The target is the bacterial tRNA threonylcarbamoyladenosine biosynthesis protein TsaE.

Target sequence: MPGWALISASEKQTLKIGRLIGRCLDAPLLMLLQGDLGAGKTVLARGIARGLGVATRIPITSPTFTLMNHYPARIDLYHFDLYRLSGPEDLMDIGFDEYAFGDGVALVEWPEKLENPAIAGLWIQISTMPAGQRRLTFSAQDATSQGHLQRMLTHFRSAGLELCEMEK

Starting binder sequence: MLSRKERRRIAARRFFKAVRENDLSAEEIVELWIELFGADTAKQFLRMMPLFFPSERVEEMEREMKRLAGQ

Modelled complex:
């Protein structure tokens, strides 16, 4: 399945895209969120949490020091930030494998620390563009994640978002 | 005296250091895991390895784990 891209004009639109993603989630999924510092990964994560039903009074922040935050929701959200990961032993300490492949939505910032770029999951890249815009690219290599992506693309189109198919 | 958690953390560090620094076969990786963590942890091994290795290597490791540990 090819990759897909869309442009977010603002932080507010990135948050809205996240809410659309969260509202589409109806089964467990591993989501791998890439982008440079300041690209908007946590803004997107916040949107996803809101779309899953996490109340607005609950702050959504990157768990840079704790590695994981858990948010009870329509489907439980496990938000990981691997920026400060010192080694794979940290992943074993927190039971990362049980959450990533378990019954919830696992959203992982800085997945580059996992050393496998082909992990089964929904991959989202956020890149900066001129004028404060962001390019969000979506791809999936496994059948389950591809099914989630197809549903999301349908909802993005219905919401009037411009999608561009990407070459492999 | 080290706690069980501390012993597991030290073992994990040794495992990944050995795998990173050596050109180990799938059989050698599985044997090392079993030596350090026991065959009863095969489920965690099979969930962890896809995080670090391409699928072809993980499939080899899975076959070896089943042979050596009955998993």
């Amino acid at each position: 399945m090819p990759g897909w891209a869309l442009i977010s004009a603002s932080e507010k639109q990135t948050l809205k895209i996240g809410r659309l993603i969260g509202r589409c989630l109806d089964a467990p999924l591993l989501m791998l969120l890439q982008g440079d510092l300041g690209a908007g990964k946590t803004v997107l994560a916040r949107g996803i949490a809101r779309g899953l039903g996490v109340a607005t009074r609950i702050p959504i922040t990157s768990p840079t020091f704790t590695l994981m935050n858990h948010y009870p929701a329509r489907i439980d959200l496990y938000h990981f930030d691997l920026y400060r990961l010192s080694g794979p032993e940290d992943l074993m300490d927190i039971g990362f494998d049980e959450y990533a492949f378990g019954d919830g939505v696992a959203l992982v910032e800085w997945p580059e620390k996992l050393e496998n770029p082909a992990i089964a999951g929904l991959w989202i890249q956020i890149s900066t563009m001129p004028a404060g815009q962001r390019r969000l690219t979506f791809s999936a290599q496994d059948a389950t994640s591809q099914g989630h992506l197809q549903r999301m693309l349908t909802h993005f189109r219905s919401a009037g978002l411009e999608l561009c198919e990407m070459e492999k | 005296m080290l706690s069980r958690k501390e012993r597991r953390r030290i073992a994990a560090r040794r495992f990944f250091k050995a795998v990173r620094e050596n050109d180990l076969s799938a059989e050698e990786i599985v044997e090392l895991w079993i030596e350090l963590f026991g065959a009863d942890t095969a489920k965690q091994f099979l969930r962890m390895m896809p995080l670090f290795f391409p699928s072809e290597r993980v499939e080899e490791m899975e076959r070896e784990m089943k042979r050596l540990a009955g998993q």

All structures and effects reported here are computed predictions rather than measurements, and real binding may differ.

The first mutant carries R8A, R13M, F16Q and Q44L. In the starting binder, Arg13 forms a salt bridge with target Glu89 and Phe16 rests against target Pro88, while Arg8 and Gln44 only graze the surface. Predicted affinity falls sharply, and no reliable complex emerges. Losing both ionic and nonpolar contacts from helix 1 may be responsible.

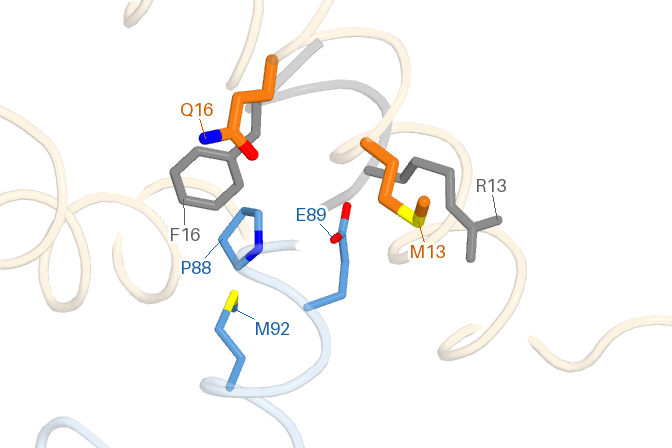
R13M and F16Q are shown with old side chains in gray, new ones in orange, and target Pro88, Glu89 and Met92 in blue. These views use one predicted model apiece and draw its polar contacts as dashes; the text follows the consensus of the predictions, so the two can differ.

R47M and F52V alter binder helix 3, where Arg47 pairs with target Asp97 and Phe52 lies against target Pro88, Leu91 and Leu114. This mutant is predicted to bind more weakly. Met47 reaches target Phe101 but cannot form the salt bridge, and Val52 retains only Pro88, suggesting that valine is too small to span this hydrophobic patch.

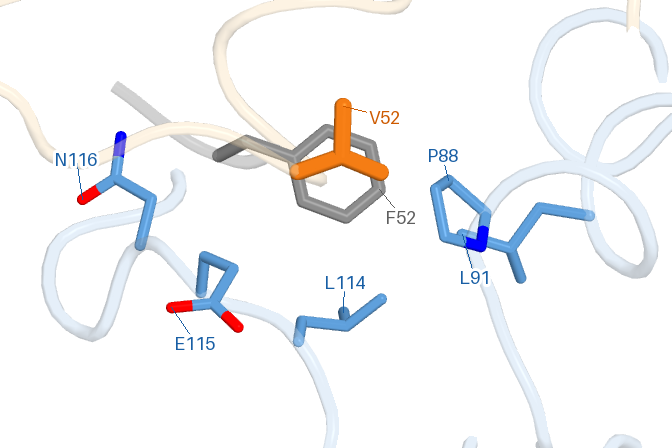
F52V is shown with target Pro88, Leu91 and Leu114.

R9Q and R47K replace binder Arg9, which bridges to target Asp90 and Asp93, and Arg47, the partner of target Asp97. Predicted affinity drops steeply, leaving the binding mode uncertain. Glutamine lacks a charge, and lysine may not reproduce the hydrogen bonding of arginine.

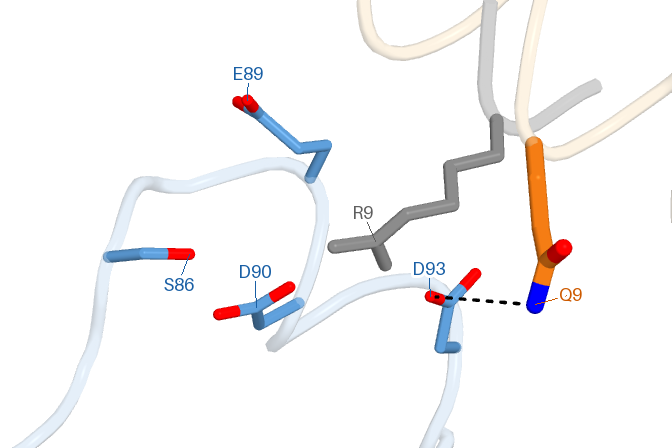
R9Q is shown with target Glu89, Asp90 and Asp93.

The next mutant combines F37V, R47Y, F52W and F53Y. The original residues contact, respectively, target Met92, Asp97, the Pro88 patch and, through the backbone, Asn116. Binding is predicted to be much weaker, with no dependable placement. Tryptophan may crowd the patch, although the other substitutions could matter as much.

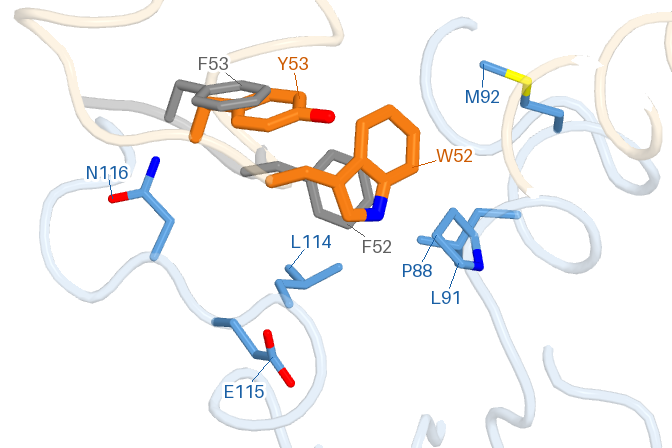
F52W and F53Y appear beside target Pro88, Leu91, Leu114 and Asn116.

R9F and P50S change binder Arg9, paired with target Asp90 and Asp93, and Pro50, whose backbone hydrogen-bonds to target Asn116. Predicted affinity rises, and this mutant becomes the parent sequence. Phe9 lies against target Glu89 and Asp93, and Ser50 keeps the backbone bond. Binder Phe16 now reaches target Met92, Gln44 meets target Asp97, and Arg47 bonds to the backbone of target Phe101. Removing proline may let helix 3 settle more favorably, but neither substitution is tested alone.

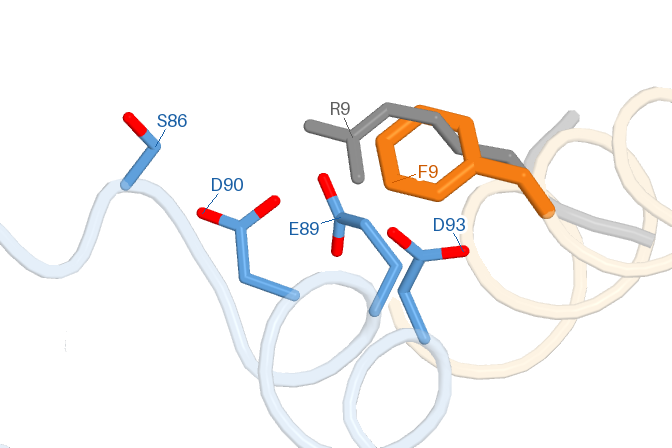
R9F is shown with target Glu89, Asp90 and Asp93.

K5N, F9K, A12K and F52S follow. Binder Lys5, Phe9 and Ala12 face the target stretch containing Glu89, Met92 and Asp93, while Phe52 covers target Pro88 and Leu114. Predicted affinity falls greatly, and the complex is poorly defined. A small polar serine probably leaves the hydrophobic patch uncovered.

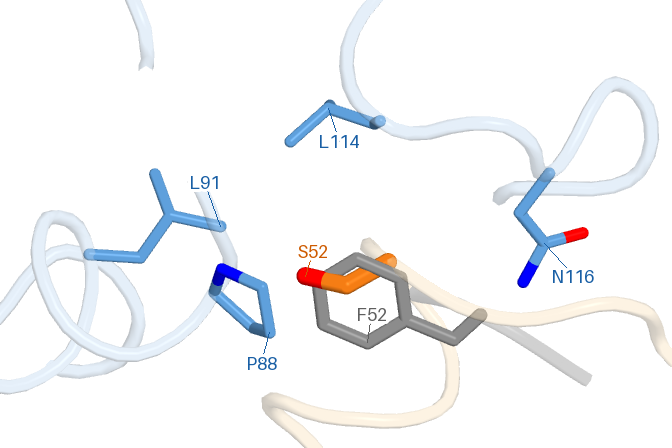
F52S is shown with target Pro88, Leu91 and Leu114.

F37V and R47K affect binder Phe37, against target Met92, and Arg47, which touches target Asp97 and bonds to the Phe101 backbone. The mutant is predicted to bind far more weakly. Val37 scarcely reaches Met92, and Lys47 keeps its neighbors but loses the hydrogen bond. Ring size and the guanidinium group may therefore both matter.

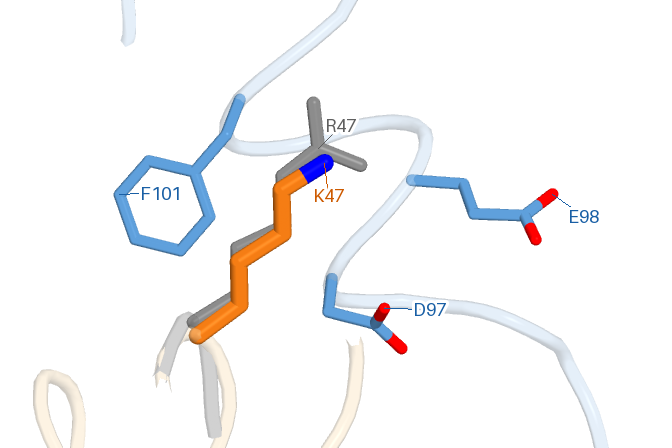
R47K appears beside target Asp97 and Phe101.

A12V and R47Y replace binder Ala12, next to target Glu89 and Met92, and Arg47, on target Asp97 and Phe101. A large fall in predicted affinity results. Val12 keeps the same partners, whereas Tyr47 lies on target Phe96, Ala100 and Phe101 without the backbone bond. Binder Arg8 forms new polar contacts and Arg13 switches from target Glu89 to Asp93, apparently without compensating.

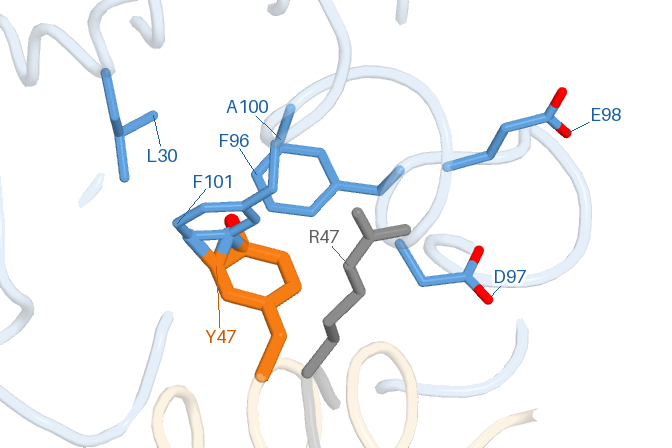
R47Y is shown with target Phe96, Asp97, Ala100 and Phe101.

F16E and F52V replace the binder rings that share target Pro88 and extend to target Met92 and Leu114, respectively. Modelled binding is much weaker, and no clear pose is found. Besides the lost aromatic surface, Glu16 may be repelled by nearby target Glu89.

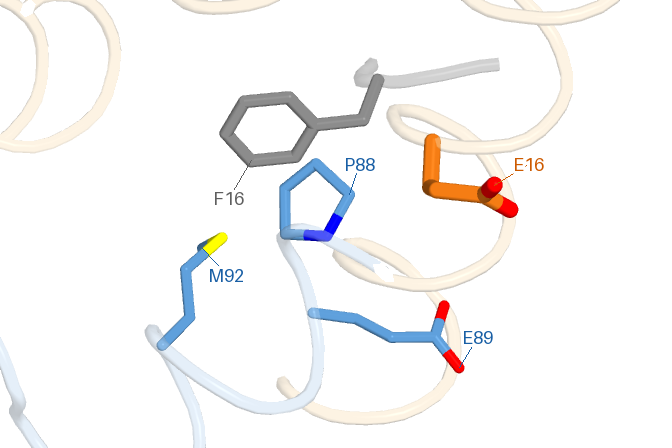
F16E is shown with target Pro88, Glu89 and Met92.

Another mutant carries F16K, F37I, M48W and L51D. Binder Phe16, Phe37 and Met48 all touch target Met92, and Leu51 sits against target Phe96 and Phe101. Predicted affinity falls sharply, with the binder's position unresolved. Burying charges against these nonpolar residues is likely to be costly.

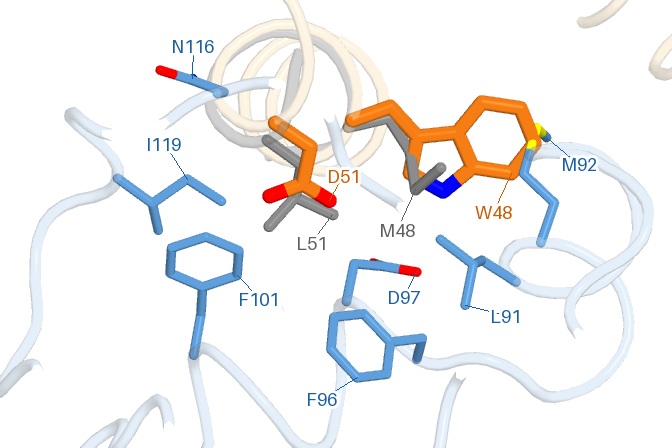
M48W and L51D are overlaid on the parent pose, with target Met92, Phe96 and Phe101.

F9R, R13I, E35K and Q44M are made together. Binder Phe9 touches target Glu89 and Asp93, Arg13 pairs with Glu89, Gln44 hydrogen-bonds to target Asp97, and Glu35 has no lasting contact. The mutant is predicted to bind more tightly and becomes the parent sequence. Arg9 regains its salt bridges to target Asp90 and Asp93, Ile13 rests on Glu89, Met44 only brushes the target, and Lys35 remains free. Binder Arg47 recovers its salt bridge to Asp97, perhaps because Gln44 no longer competes for it, although individual contributions cannot be separated.

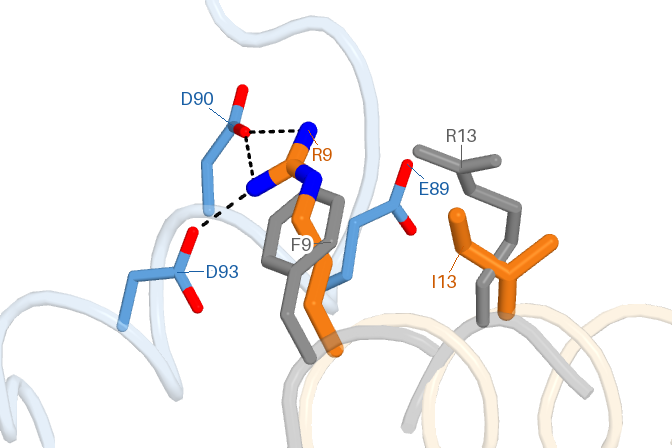
F9R and R13I appear beside target Glu89, Asp90 and Asp93.

R9W, F16Y, M44L and F53E alter binder residues that meet, in order, target Asp90 and Asp93, Pro88, the edge of Met92 and Asp97, and Asn116. Predicted affinity drops greatly, and no trustworthy complex forms. Removing a positive charge while adding a negative one probably suits this acidic site poorly.

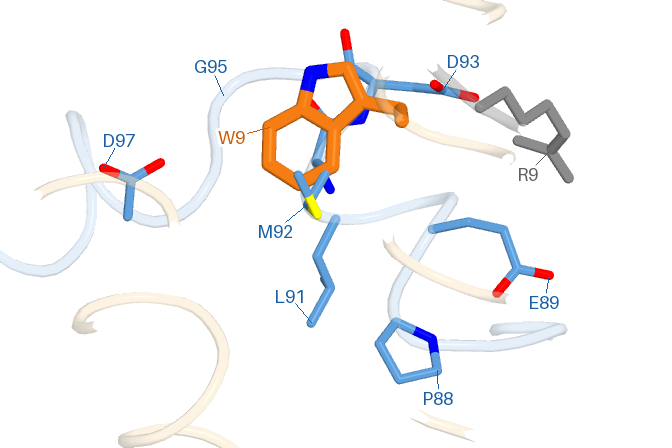
R9W is overlaid on the parent pose, with target Glu89, Met92 and Asp93.

R8N, F16M, R20M and L51Q come next. Binder Arg8 and Arg20 make little or no contact, whereas Phe16 covers target Pro88 and Leu51 meets target Phe96 and Phe101. Binding is expected to be far weaker, and the pose is uncertain. A polar amide against the target's rings is one plausible cause, and reduced positive charge is another.

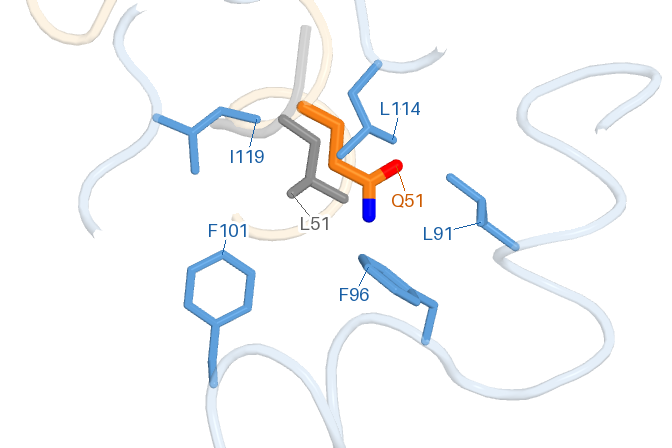
L51Q is overlaid on the parent pose, with target Phe96 and Phe101.

A12R, W33V, M44N and M48F all change binder residues around target Met92, which Ala12, Trp33 and Met48 contact closely. Predicted affinity falls steeply, without a well-defined complex. Enlarging positions 12 and 48 while shrinking position 33 probably distorts the pocket that receives this methionine.

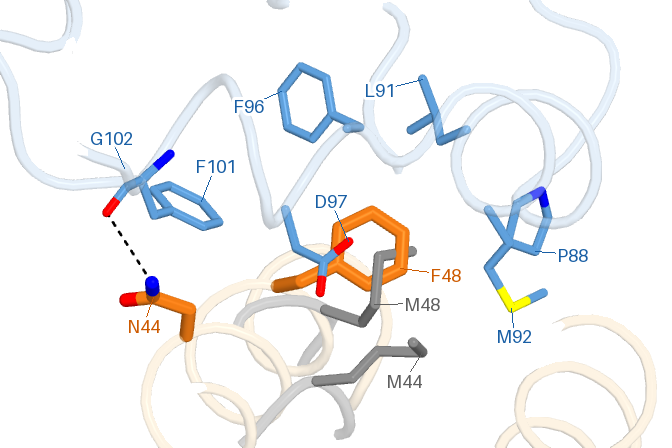
M48F and M44N are shown with target Leu91, Met92 and Asp97.

R9Y, I13L, M48I and P54L are then combined. Binder Arg9 pairs with target Asp90 and Asp93, Ile13 touches target Glu89, Met48 touches target Leu91 and Met92, and Pro54 has no persistent partner. This mutant is predicted to bind much more weakly. Tyr9 hydrogen-bonds to Asp90, Leu13 stays on Glu89, Ile48 exchanges Leu91 for target Asp97, and Leu54 skims the target. The salt bridges from binder positions 9 and 47 disappear, which may account for the decline.

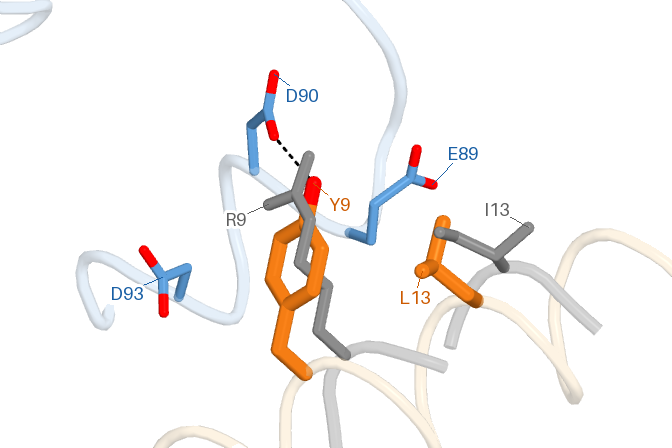
R9Y and I13L appear beside target Glu89, Asp90 and Asp93.

F37Y, R47E, F53Y and P54L involve binder Phe37 on target Met92, Arg47 on target Asp97 and Phe101, Phe53 at target Asn116, and the unengaged Pro54. The loss of predicted affinity is large, and the binder cannot be placed reliably. Glu47 would face Asp97, so charge repulsion is a likely contributor.

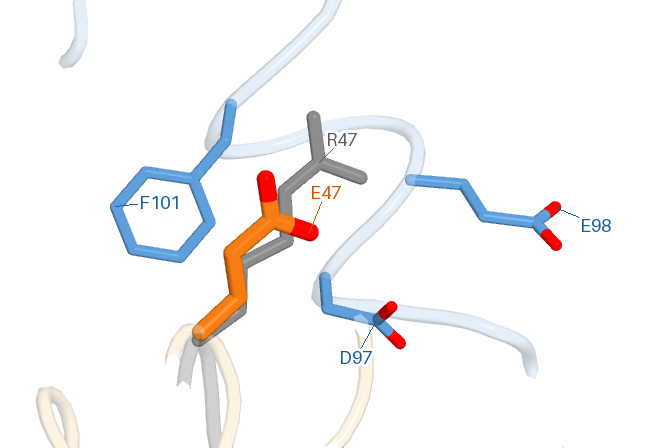
R47E is shown with target Asp97, Glu98 and Phe101.

In the mutant with I13R, A42G, M44Q and E62R, the outgoing Ile13 touches target Glu89, Met44 grazes target Met92 and Asp97, and Ala42 and Glu62 lack stable contacts. Predicted affinity falls. Arg13 again pairs with Glu89 and Gln44 bonds to Asp97, while binder Arg47 loses its salt bridge. This fits competition for Asp97, although glycine could also destabilize helix 3.

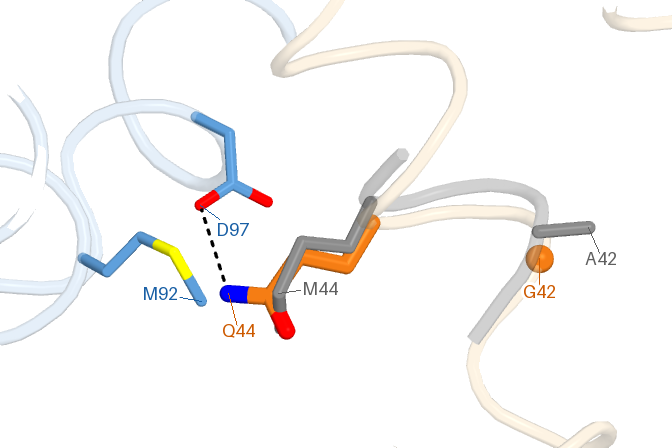
M44Q and A42G are shown with target Met92 and Asp97.

R9T, F16Y, R47H and L51V replace the binder arginines paired with the target's aspartates, along with Phe16 on target Pro88 and Leu51 on target Phe96 and Phe101. Far weaker binding is predicted, with no settled orientation. Threonine and a mostly neutral histidine are unlikely to sustain the salt bridges.

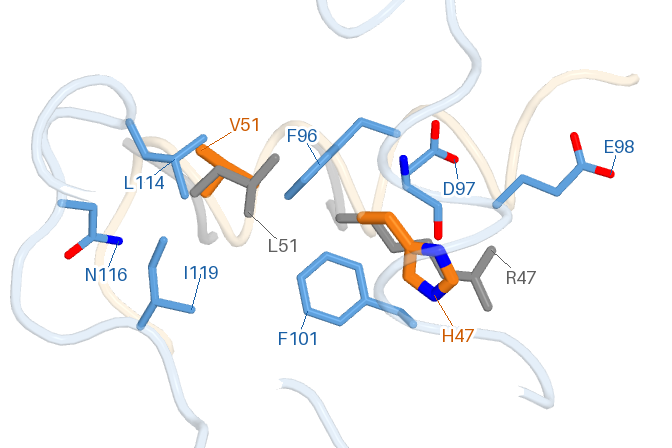
L51V and R47H appear beside target Phe96, Asp97 and Phe101.

R9D and L51S change the binder's partner for target Asp90 and Asp93 and its contact with target Phe96 and Phe101. Predicted affinity falls sharply, and the complex is unresolved. Asp9 probably repels the acidic cluster, while serine offers the rings little nonpolar surface.

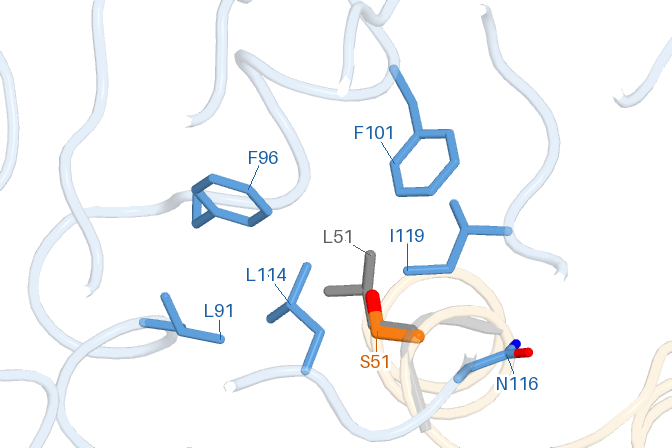
L51S is overlaid on the parent pose, with target Phe96 and Phe101.

The best design differs from the start by R13I, E35K, Q44M and P50S, with position 9 returned to arginine. It is predicted to bind far more tightly than the starting binder, through a confidently modelled interface.

Final binder sequence: MLSRKERRRIAAIRFFKAVRENDLSAEEIVELWIKLFGADTAKMFLRMMSLFFPSERVEEMEREMKRLAGQ

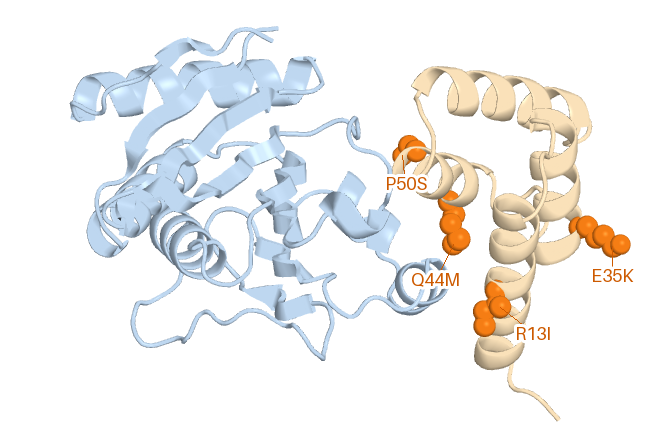
The final complex is shown with the target in pale blue, the binder in pale orange, and side chains that differ from the start as orange spheres.

The predictions favor a hydrophobic center flanked by arginines. Binder Ala12, Trp33, Phe37 and Met48 surround target Met92, the rings of Phe16 and Phe52 cover the target's Pro88 patch, and Leu51 meets target Phe96 and Phe101. Arginine at binder position 47 engages target Asp97 and the Phe101 backbone, and every mutant lacking it has lower predicted affinity. Arginine at position 9 suits target Asp90 and Asp93, although phenylalanine also appears in an improved mutant. Binder positions 50 and 53 hold target Asn116 through backbone hydrogen bonds, and Ser50, Ile13 and Met44 are favored in the combinations tried. Because no substitution is tested alone, these preferences remain inferences. They argue against shrinking the aromatic residues, placing polar or charged groups at binder positions 16, 51 and 52, and introducing acids opposite the target's aspartates.